# A nanobody against an HdeA/HdeB family protein

Our target is an HdeA/HdeB family protein from Puniceibacterium, and our binder is a nanobody of 119 residues.

Target sequence: MKFTMLTALAAFTLTASGALALGQKECDLQGGLVMQVVEARKSGADNGAAAQLVQAGLDGEAQKYGAIVPAVVDWVYTLPEAQLGTAVGDSWVEGCLKQ

Starting nanobody: QVQLVESGGGLVQAGGSLRLSCAASGSISGRNYWGWYRQAPGKQRELVAAINNDGRTYYADSVKGRFTISRDNAKNTVYLQMNSLKPGDTAVYYCNLLEPFPFAFPFYWGQGTQVTVSS

Structure prediction before any mutation:
């Protein structure tokens, strides 16, 4: 029975073998960008204003993702208003990591 | 849904050129983002080039001046023209589409195409 716990190392190795297509750091950068779009929408911005606001606010390593901002805005603006919260960014990171 | 099919990879001598293509099957809006990423052995996938719906582009510093991204919206296709190839460009190249569909995660990847640059 104790040596069958060596197969539980598979759960640990699954965490370690969570080498993902894009990786945690890059997916987190995108998730943060997505949440900036969510916040812009919650503040009352329309699609164009949200895209400009978020693009102007990108700095550091997130700037390389500026090209995705218009498409992310269009997607976020399809979501039901009741769903606008931190779960949007979390779901993006989850989807990004699984790709 | 959307499927992406890459083509154009292969083996090439240093200094040579390749043109990658990626076509989307299915219906897309055209208000979207295309990206090319690459993943070398033992490394994380990295963004190489991107183009959005209004034609604005991004290039990684390591490829700027050598690679050109373009899109043909009538064919739902993105291209990566790779010139002056170096052994360090050896990687699997993945196309990426961000297509905003209602109520669906909008991020799509191709299966990848191998580019090998020999010295």
């Amino acid at each position: 029975m104790k040596f069958t716990m060596l197969t539980a190392l598979a759960a640990f190795t699954l965490t370690a073998s969570g080498a993902l297509a894009l990786g945690q750091k890059e997916c987190d950068l995108q998730g943060g960008l997505v949440m900036q779009v969510v916040e812009a929408r919650k503040s009352g911005a329309d699609n164009g204003a949200a895209a400009q606001l978020v693009q102007a606010g990108l700095d550091g390593e997130a700037q390389k993702y500026g090209a995705i901002v218009p498409a992310v805005v269009d997607w976020v603006y399809t979501l039901p208003e009741a769903q606008l919260g931190t779960a949007v960014g979390d779901s993006w990171v989850e989807g990004c990591l699984k790709q | 849904q959307v499927q992406l099919v890459e083509s154009g990879g292969g083996l090439v001598q240093a200094g040579g050129s390749l043109r990658l293509s990626c076509a989307a099957s299915g219906s897309i809006s055209g208000r979207n983002y295309w990206g090319w990423y690459r993943q070398a052995p033992g490394k994380q996938r990295e963004l190489v080039a991107a183009i959005n719906n209004d034609g604005r582009t991004y290039y990684a510093d390591s490829v700027k001046g050598r690679f050109t991204i373009s899109r043909d919206n009538a064919k739902n296709t993105v291209y990566l023209q790779m010139n002056s190839l170096k052994p360090g460009d050896t990687a699997v190249y993945y196309c990426n589409l961000l297509e905003p569909f209602p109520f669906a995660f909008p991020f799509y990847w191709g299966q990848g195409t191998q580019v090998t640059v020999s010295s």

The site is largely helical. On the target, it runs from K64 through I68, D74 and W75 to P80, and takes in W92 and its neighbours. The nanobody covers it with its CDR loops and part of its framework. Numbering is sequential along each chain, with no antibody scheme.

Nothing here was measured: all structures and binding effects are computational predictions. Substitutions are always in the binder, and we compare each design with its parent, the best design up to that point.

## CDR3 and the target's tryptophans

We begin with P100L/F101L. Once these substitutions are made, the predicted interaction is badly undermined. In the parent, the binder's P100 rests against target D74 and W75, while F101 only grazes W75 and T78. The variant has no reliable pose. Proline restricts the backbone, so its loss may loosen the loop, but we cannot separate that from the change beside it.

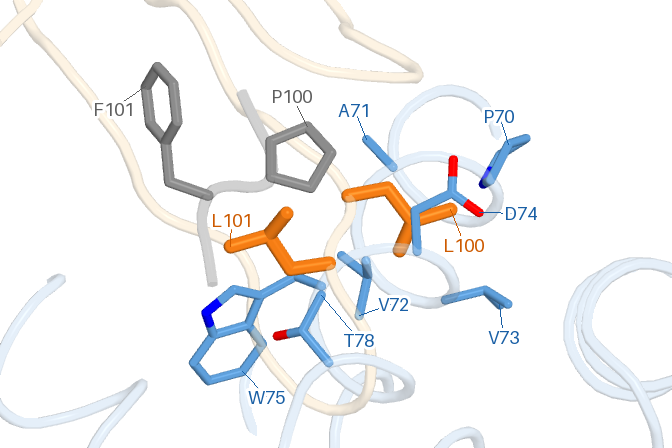
P100L/F101L on the parent's pose near target D74, W75 and T78, with old side chains gray, new ones orange and target residues blue. Dashes in these pictures mark polar contacts in a single prediction; the text follows the consensus of the predictions, so the two can differ.

The L98R/F103I variant probably binds much less strongly, according to the prediction. The binder's L98 sits among target I68, A71 and W92, and F103 lies against target P80. Again we get no dependable pose. A charged arginine seems ill suited to such a greasy patch, although the loss of the ring at 103 may also count.

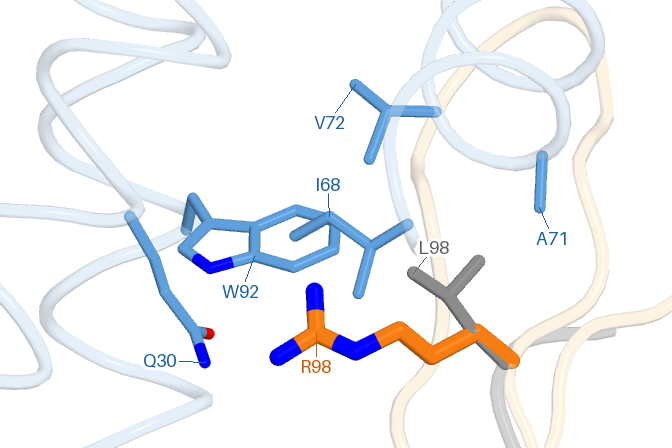
L98R on the parent's pose, with target I68, A71 and W92.

F107A renders the binder far less potent at binding the target in the model. The parent's phenylalanine meets target Q30 and W92, and with alanine the complex cannot be placed with confidence. This is a single substitution, so we can infer that the position needs more than a methyl group.

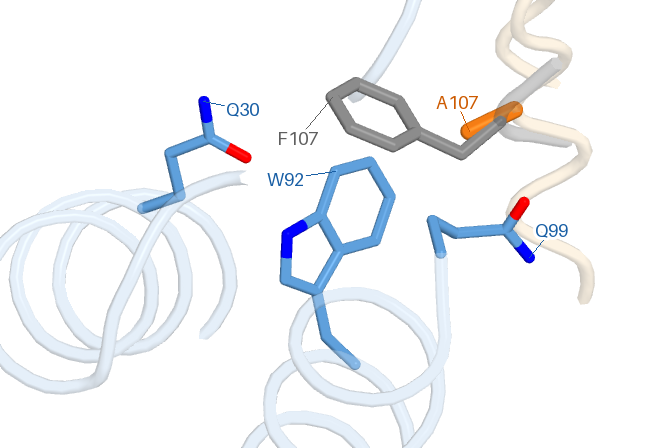
F107A on the parent's pose, with target Q30, W92 and Q99.

With P106L in place, the modelled interaction is weakened. The proline touches target W75 and W92, whereas leucine finds no lasting contact, and the binder shifts. Its F105 gains target W75 and its F107 gains Q99, but its L98 loses A71, and its Y33 trades A67 and I68 for A71. Notice how far one substitution reaches.

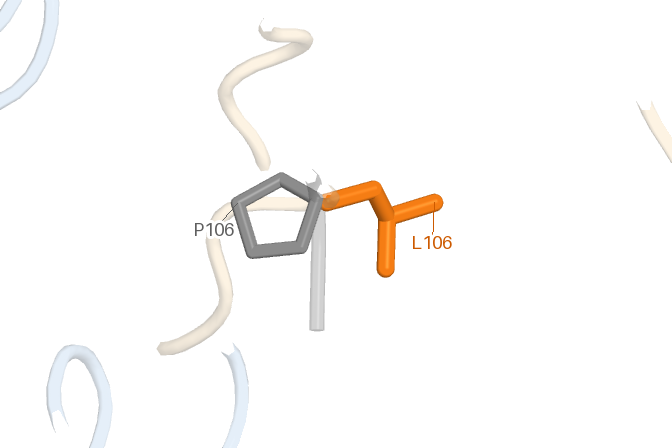
P106L, with the old binder laid onto the new pose and no target residue close enough to draw.

## Around target K64 to D74, and position 106 of the binder

The Y33M/Y58W variant is predicted to bind less strongly. In CDR1, Y33 covers target A67 and I68, and methionine keeps only I68. In CDR2, tryptophan keeps the tyrosine's contact with target K64 and adds A67. So A67 is still covered, but that is apparently not enough, and either substitution could be responsible.

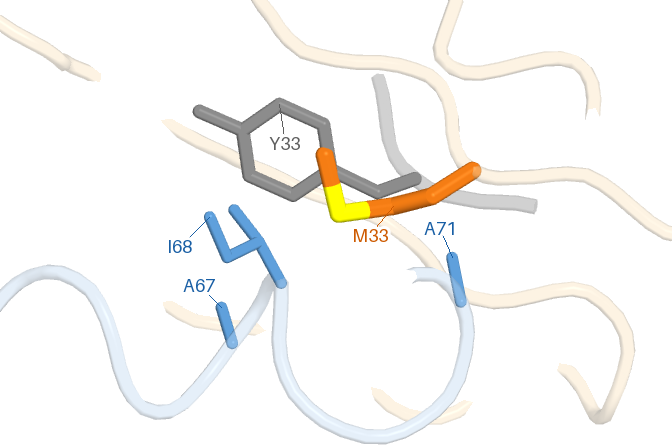
Y33M, with target A67, I68 and A71.

P106W leaves the binder about as potent as its parent in the prediction. Like leucine, tryptophan gives up target W75 and W92 without finding a steady partner, and the pose moves. The binder's backbone hydrogen bond from A104 to target W75 goes, along with packing on A71 and G95. In return, the backbone of F103 bonds to target T78, and framework R45 and Y94 reach target L20 and A19. These gains may offset the losses.

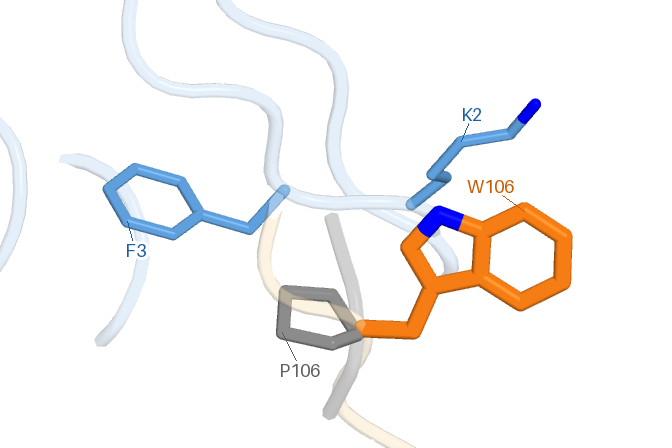
P106W, with the old binder laid onto the new pose, near target K2 and F3.

Once R31F is made, the computed interaction is severely weakened. This CDR1 arginine forms a salt bridge with target D74, and the variant has no trustworthy pose. Phenylalanine offers a carboxylate neither charge nor a hydrogen-bond donor, which is the likely reason.

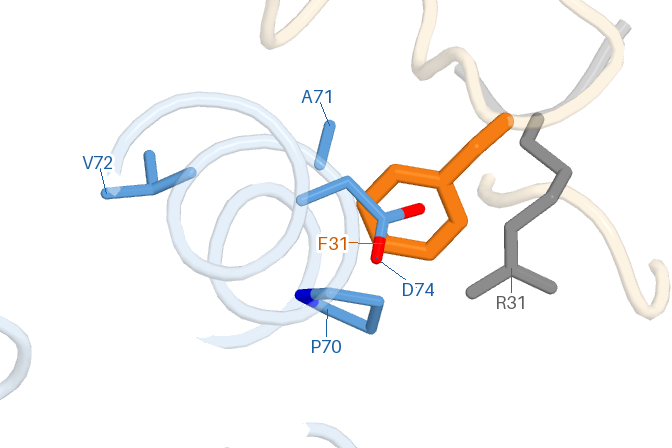
R31F on the parent's pose, with target P70, A71 and D74.

## CDR2 and the CDR3 hydrophobic patch

The N52G variant probably binds more strongly, the model tells us, and it becomes the parent. The CDR2 asparagine only brushes target A67 and P70, and glycine just brushes A67. The contacts do not explain the gain. Perhaps glycine lets the loop settle more comfortably.

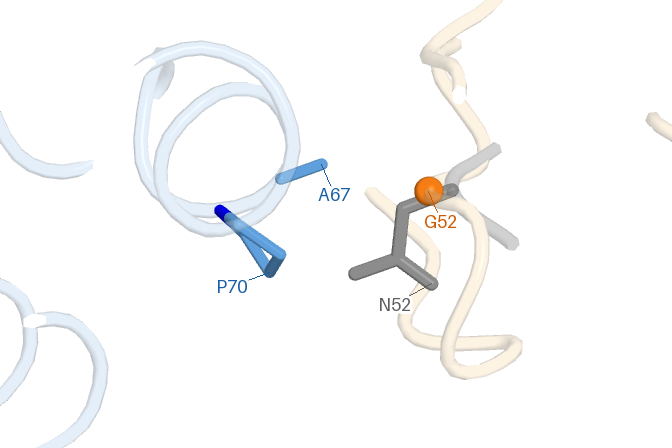
N52G, with target A67 and P70.

Y58F/L98N renders the binder much less potent in the prediction. Phenylalanine at 58 still lies against target K64, but asparagine at 98 loses the leucine's hold on target A71 and W92. The pose shifts, and the binder's Y33 and P100 lose target A67 and D74. Suspicion falls on 98, where a polar residue again faces a nonpolar patch, though neither substitution is tested alone.

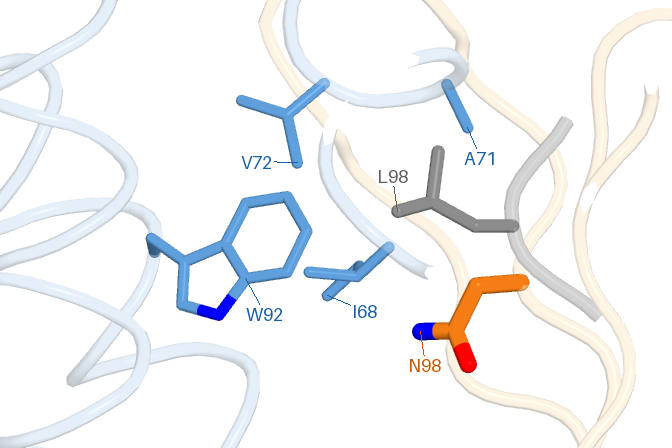
L98N, with target I68, A71 and W92.

After N53S, the predicted interaction is greatly strengthened, and we carry this substitution forward with N52G. The asparagine skims target P70 and D74, and serine skims only P70. The new contacts appear elsewhere: the binder's R56 packs against target Q55, and both L98 and F107 reach target I68. A smaller residue here may let the whole binder seat better.

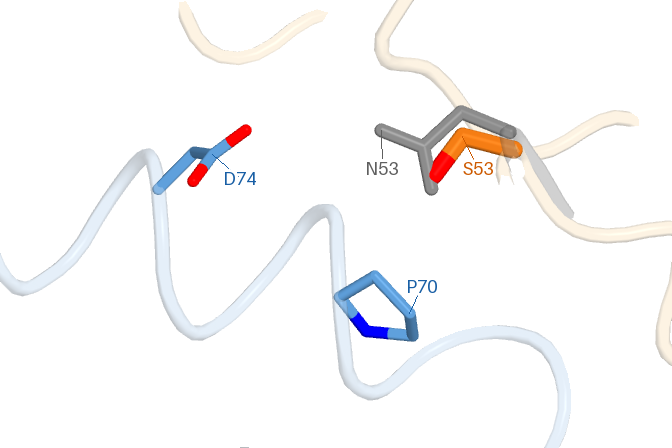
N53S, with target P70 and D74.

## Binder positions 56, 106 and 107

The F107L variant is expected to bind about as strongly as its parent. Phenylalanine now touches target Q30, I68 and W92, and leucine keeps only W92. Set that beside the alanine result: a sizeable hydrophobic group against W92 seems to matter more than an aromatic ring as such.

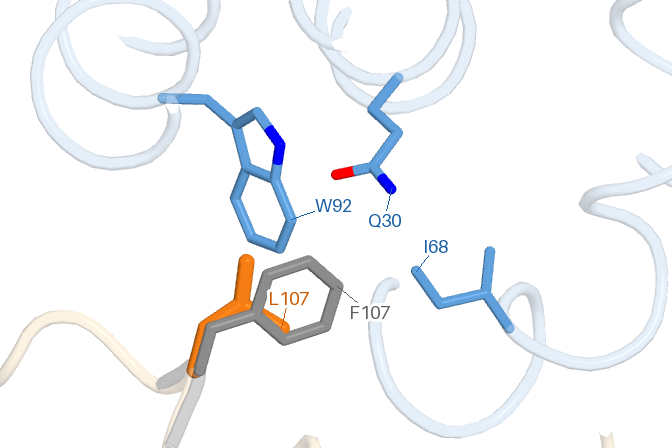
F107L, with target Q30, I68 and W92.

R56S/P106Y makes the binder more potent in the model, and both substitutions pass into the new parent. Arginine at 56 lies along target Q55, G66 and A67, while serine hardly reaches Q55 and A67. Tyrosine at 106 leaves the target's tryptophans for A11, in its N-terminal stretch.

The pose shifts. The binder's D54 now hydrogen-bonds to target Q55, P100 gains target A71 as L98 loses it, and F105 loses target G95. As with P106W, a backbone bond from F103 to target T78 replaces the one from A104 to W75. The shorter serine may make room for D54, but the gain belongs to the pair.

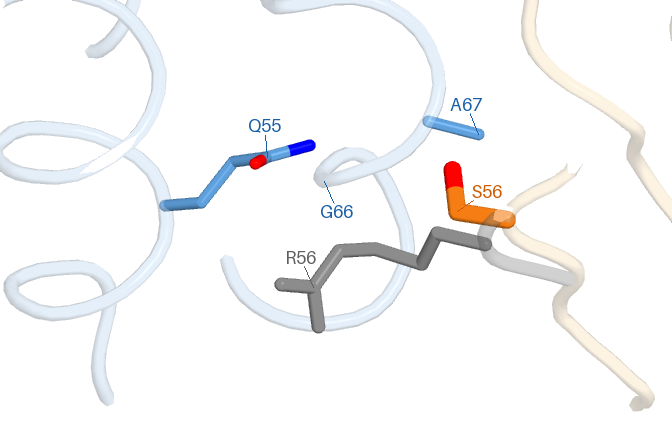
R56S, with target Q55, G66 and A67.

Once S56I/F107Y is introduced, the modelled interaction is undermined. Isoleucine at 56 only grazes target A67, and the binder's D54 loses its bond to Q55. In this parent, F107 covers target W92, G95, C96 and Q99 and pairs backbone to backbone with A11. Tyrosine gains a hydrogen bond to target Q30 but gives up G95 and the A11 pairing. The new bond apparently does not repay the combined losses.

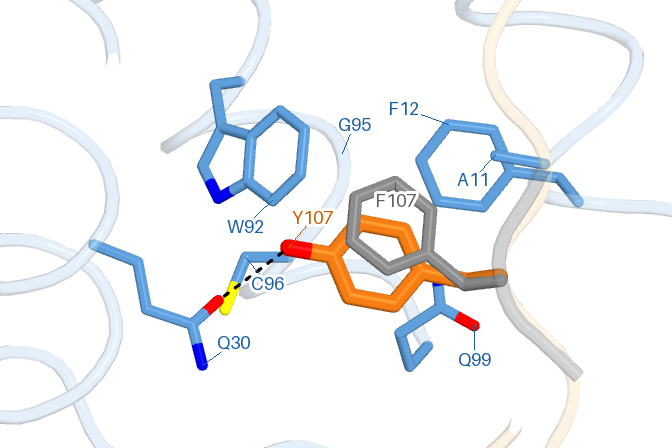
F107Y, with target A11, Q30, W92, G95, C96 and Q99.

## From target K64 to P80

The S53D variant is predicted to bind less strongly. Serine only skirts target P70, whereas aspartate puts a negative charge close to target D74. The bond from the binder's D54 to target Q55 also disappears. Repulsion is a plausible cause, and size may contribute, since neutral asparagine also fares worse than serine.

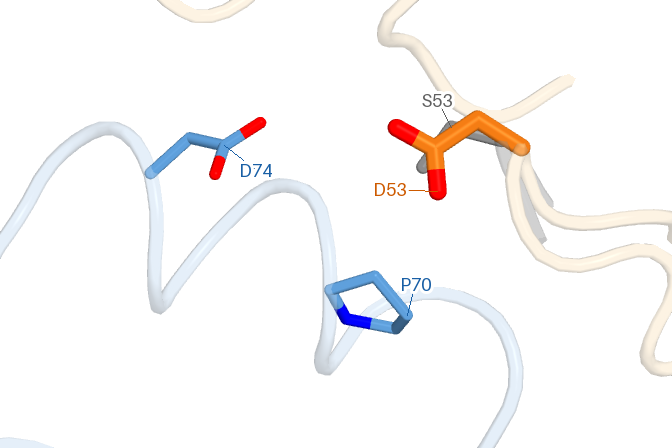
S53D, with target P70 and D74.

F103Y/A104W renders the binder neither more nor less potent in the prediction. Tyrosine at 103 keeps the backbone bond to target T78 and the packing against T78 and P80. At 104, alanine barely meets target W75, while tryptophan reaches target T4, and the pose moves. An added contact need not bring a net gain.

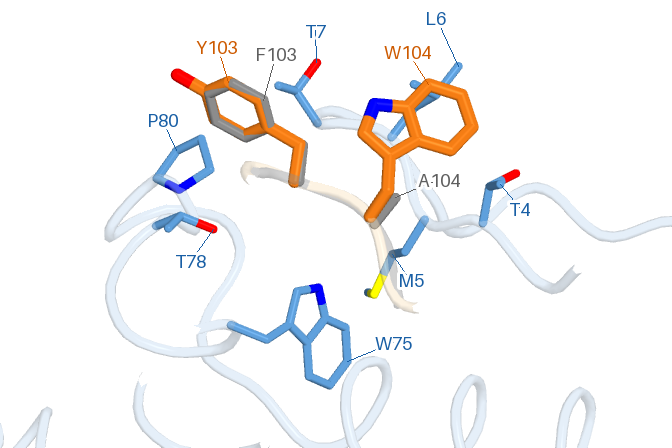
F103Y/A104W, with target T4, W75, T78 and P80.

When R31F is made in the current parent, the predicted interaction is greatly weakened. This time we have a pose to inspect. The ring lies against target D74, but the salt bridge is gone, and so is the bond from the binder's D54 to target Q55. Touching the aspartate seems a poor replacement for pairing with its charge.

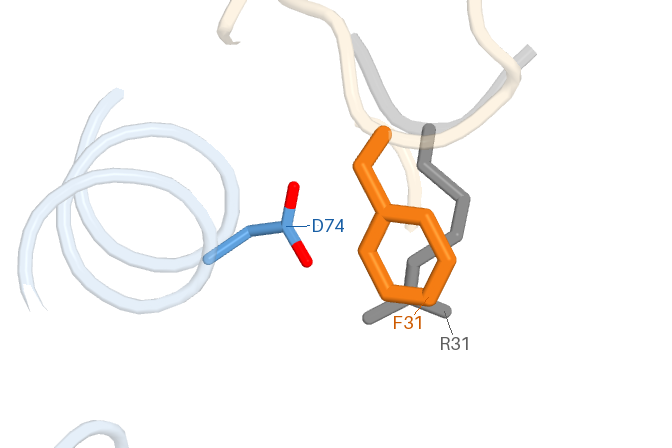
R31F, with target D74.

The Y58K variant probably binds far less strongly, by the same prediction. The binder's tyrosine rests on target K64, and with lysine there is no credible pose. An aromatic ring can lie along a lysine's hydrocarbon chain, while a second lysine removes that flat surface and likely adds repulsion.

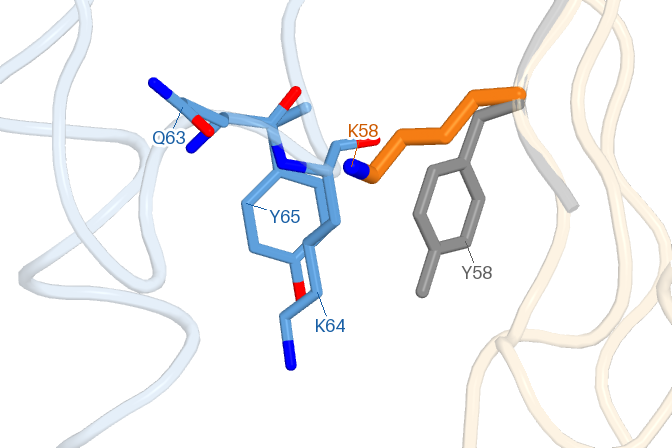
Y58K on the parent's pose, with target Q63, K64 and Y65.

## The whole interface

The best design carries N52G/N53S/R56S/P106Y. It is predicted to bind much more strongly than the starting nanobody, with a confidently modelled interface.

Its sequence: QVQLVESGGGLVQAGGSLRLSCAASGSISGRNYWGWYRQAPGKQRELVAAIGSDGSTYYADSVKGRFTISRDNAKNTVYLQMNSLKPGDTAVYYCNLLEPFPFAFYFYWGQGTQVTVSS

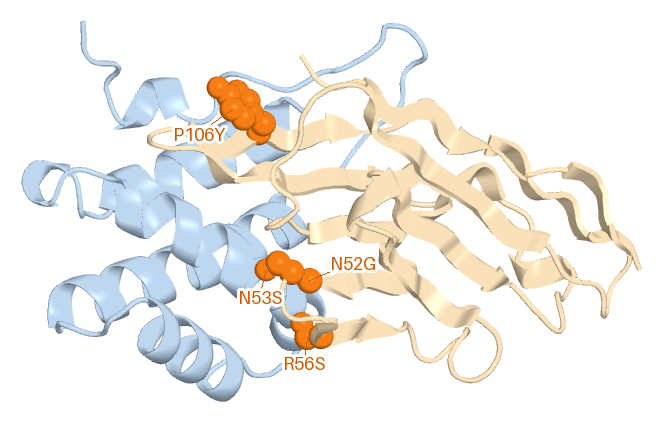
The final complex, with the target pale blue, the binder pale orange and the side chains that differ from the start as orange spheres.

So what does this target want? The predictions favor arginine at binder position 31, opposite target D74, and an aromatic ring at 58, against target K64. In CDR3, they favor a large hydrophobic residue at 107 on target W92, where leucine serves as well as phenylalanine in the pose tested. They also support keeping L98 on target I68 and W92, P100 on W75 and Y33 on A67 and I68, though these are only changed in pairs. The binder's F105 and framework add further packing that no substitution tests.

In CDR2, the predictions favor small residues: glycine at 52, serine at 53 and, together with tyrosine at 106, serine at 56. That combination brings the hydrogen bond from the binder's D54 to target Q55, and every later design that loses it fares worse.

They weigh against a negative charge beside target D74, a positive one against target K64, loss of the salt bridge, a tiny side chain at binder position 107 and, less certainly, a polar one at 98.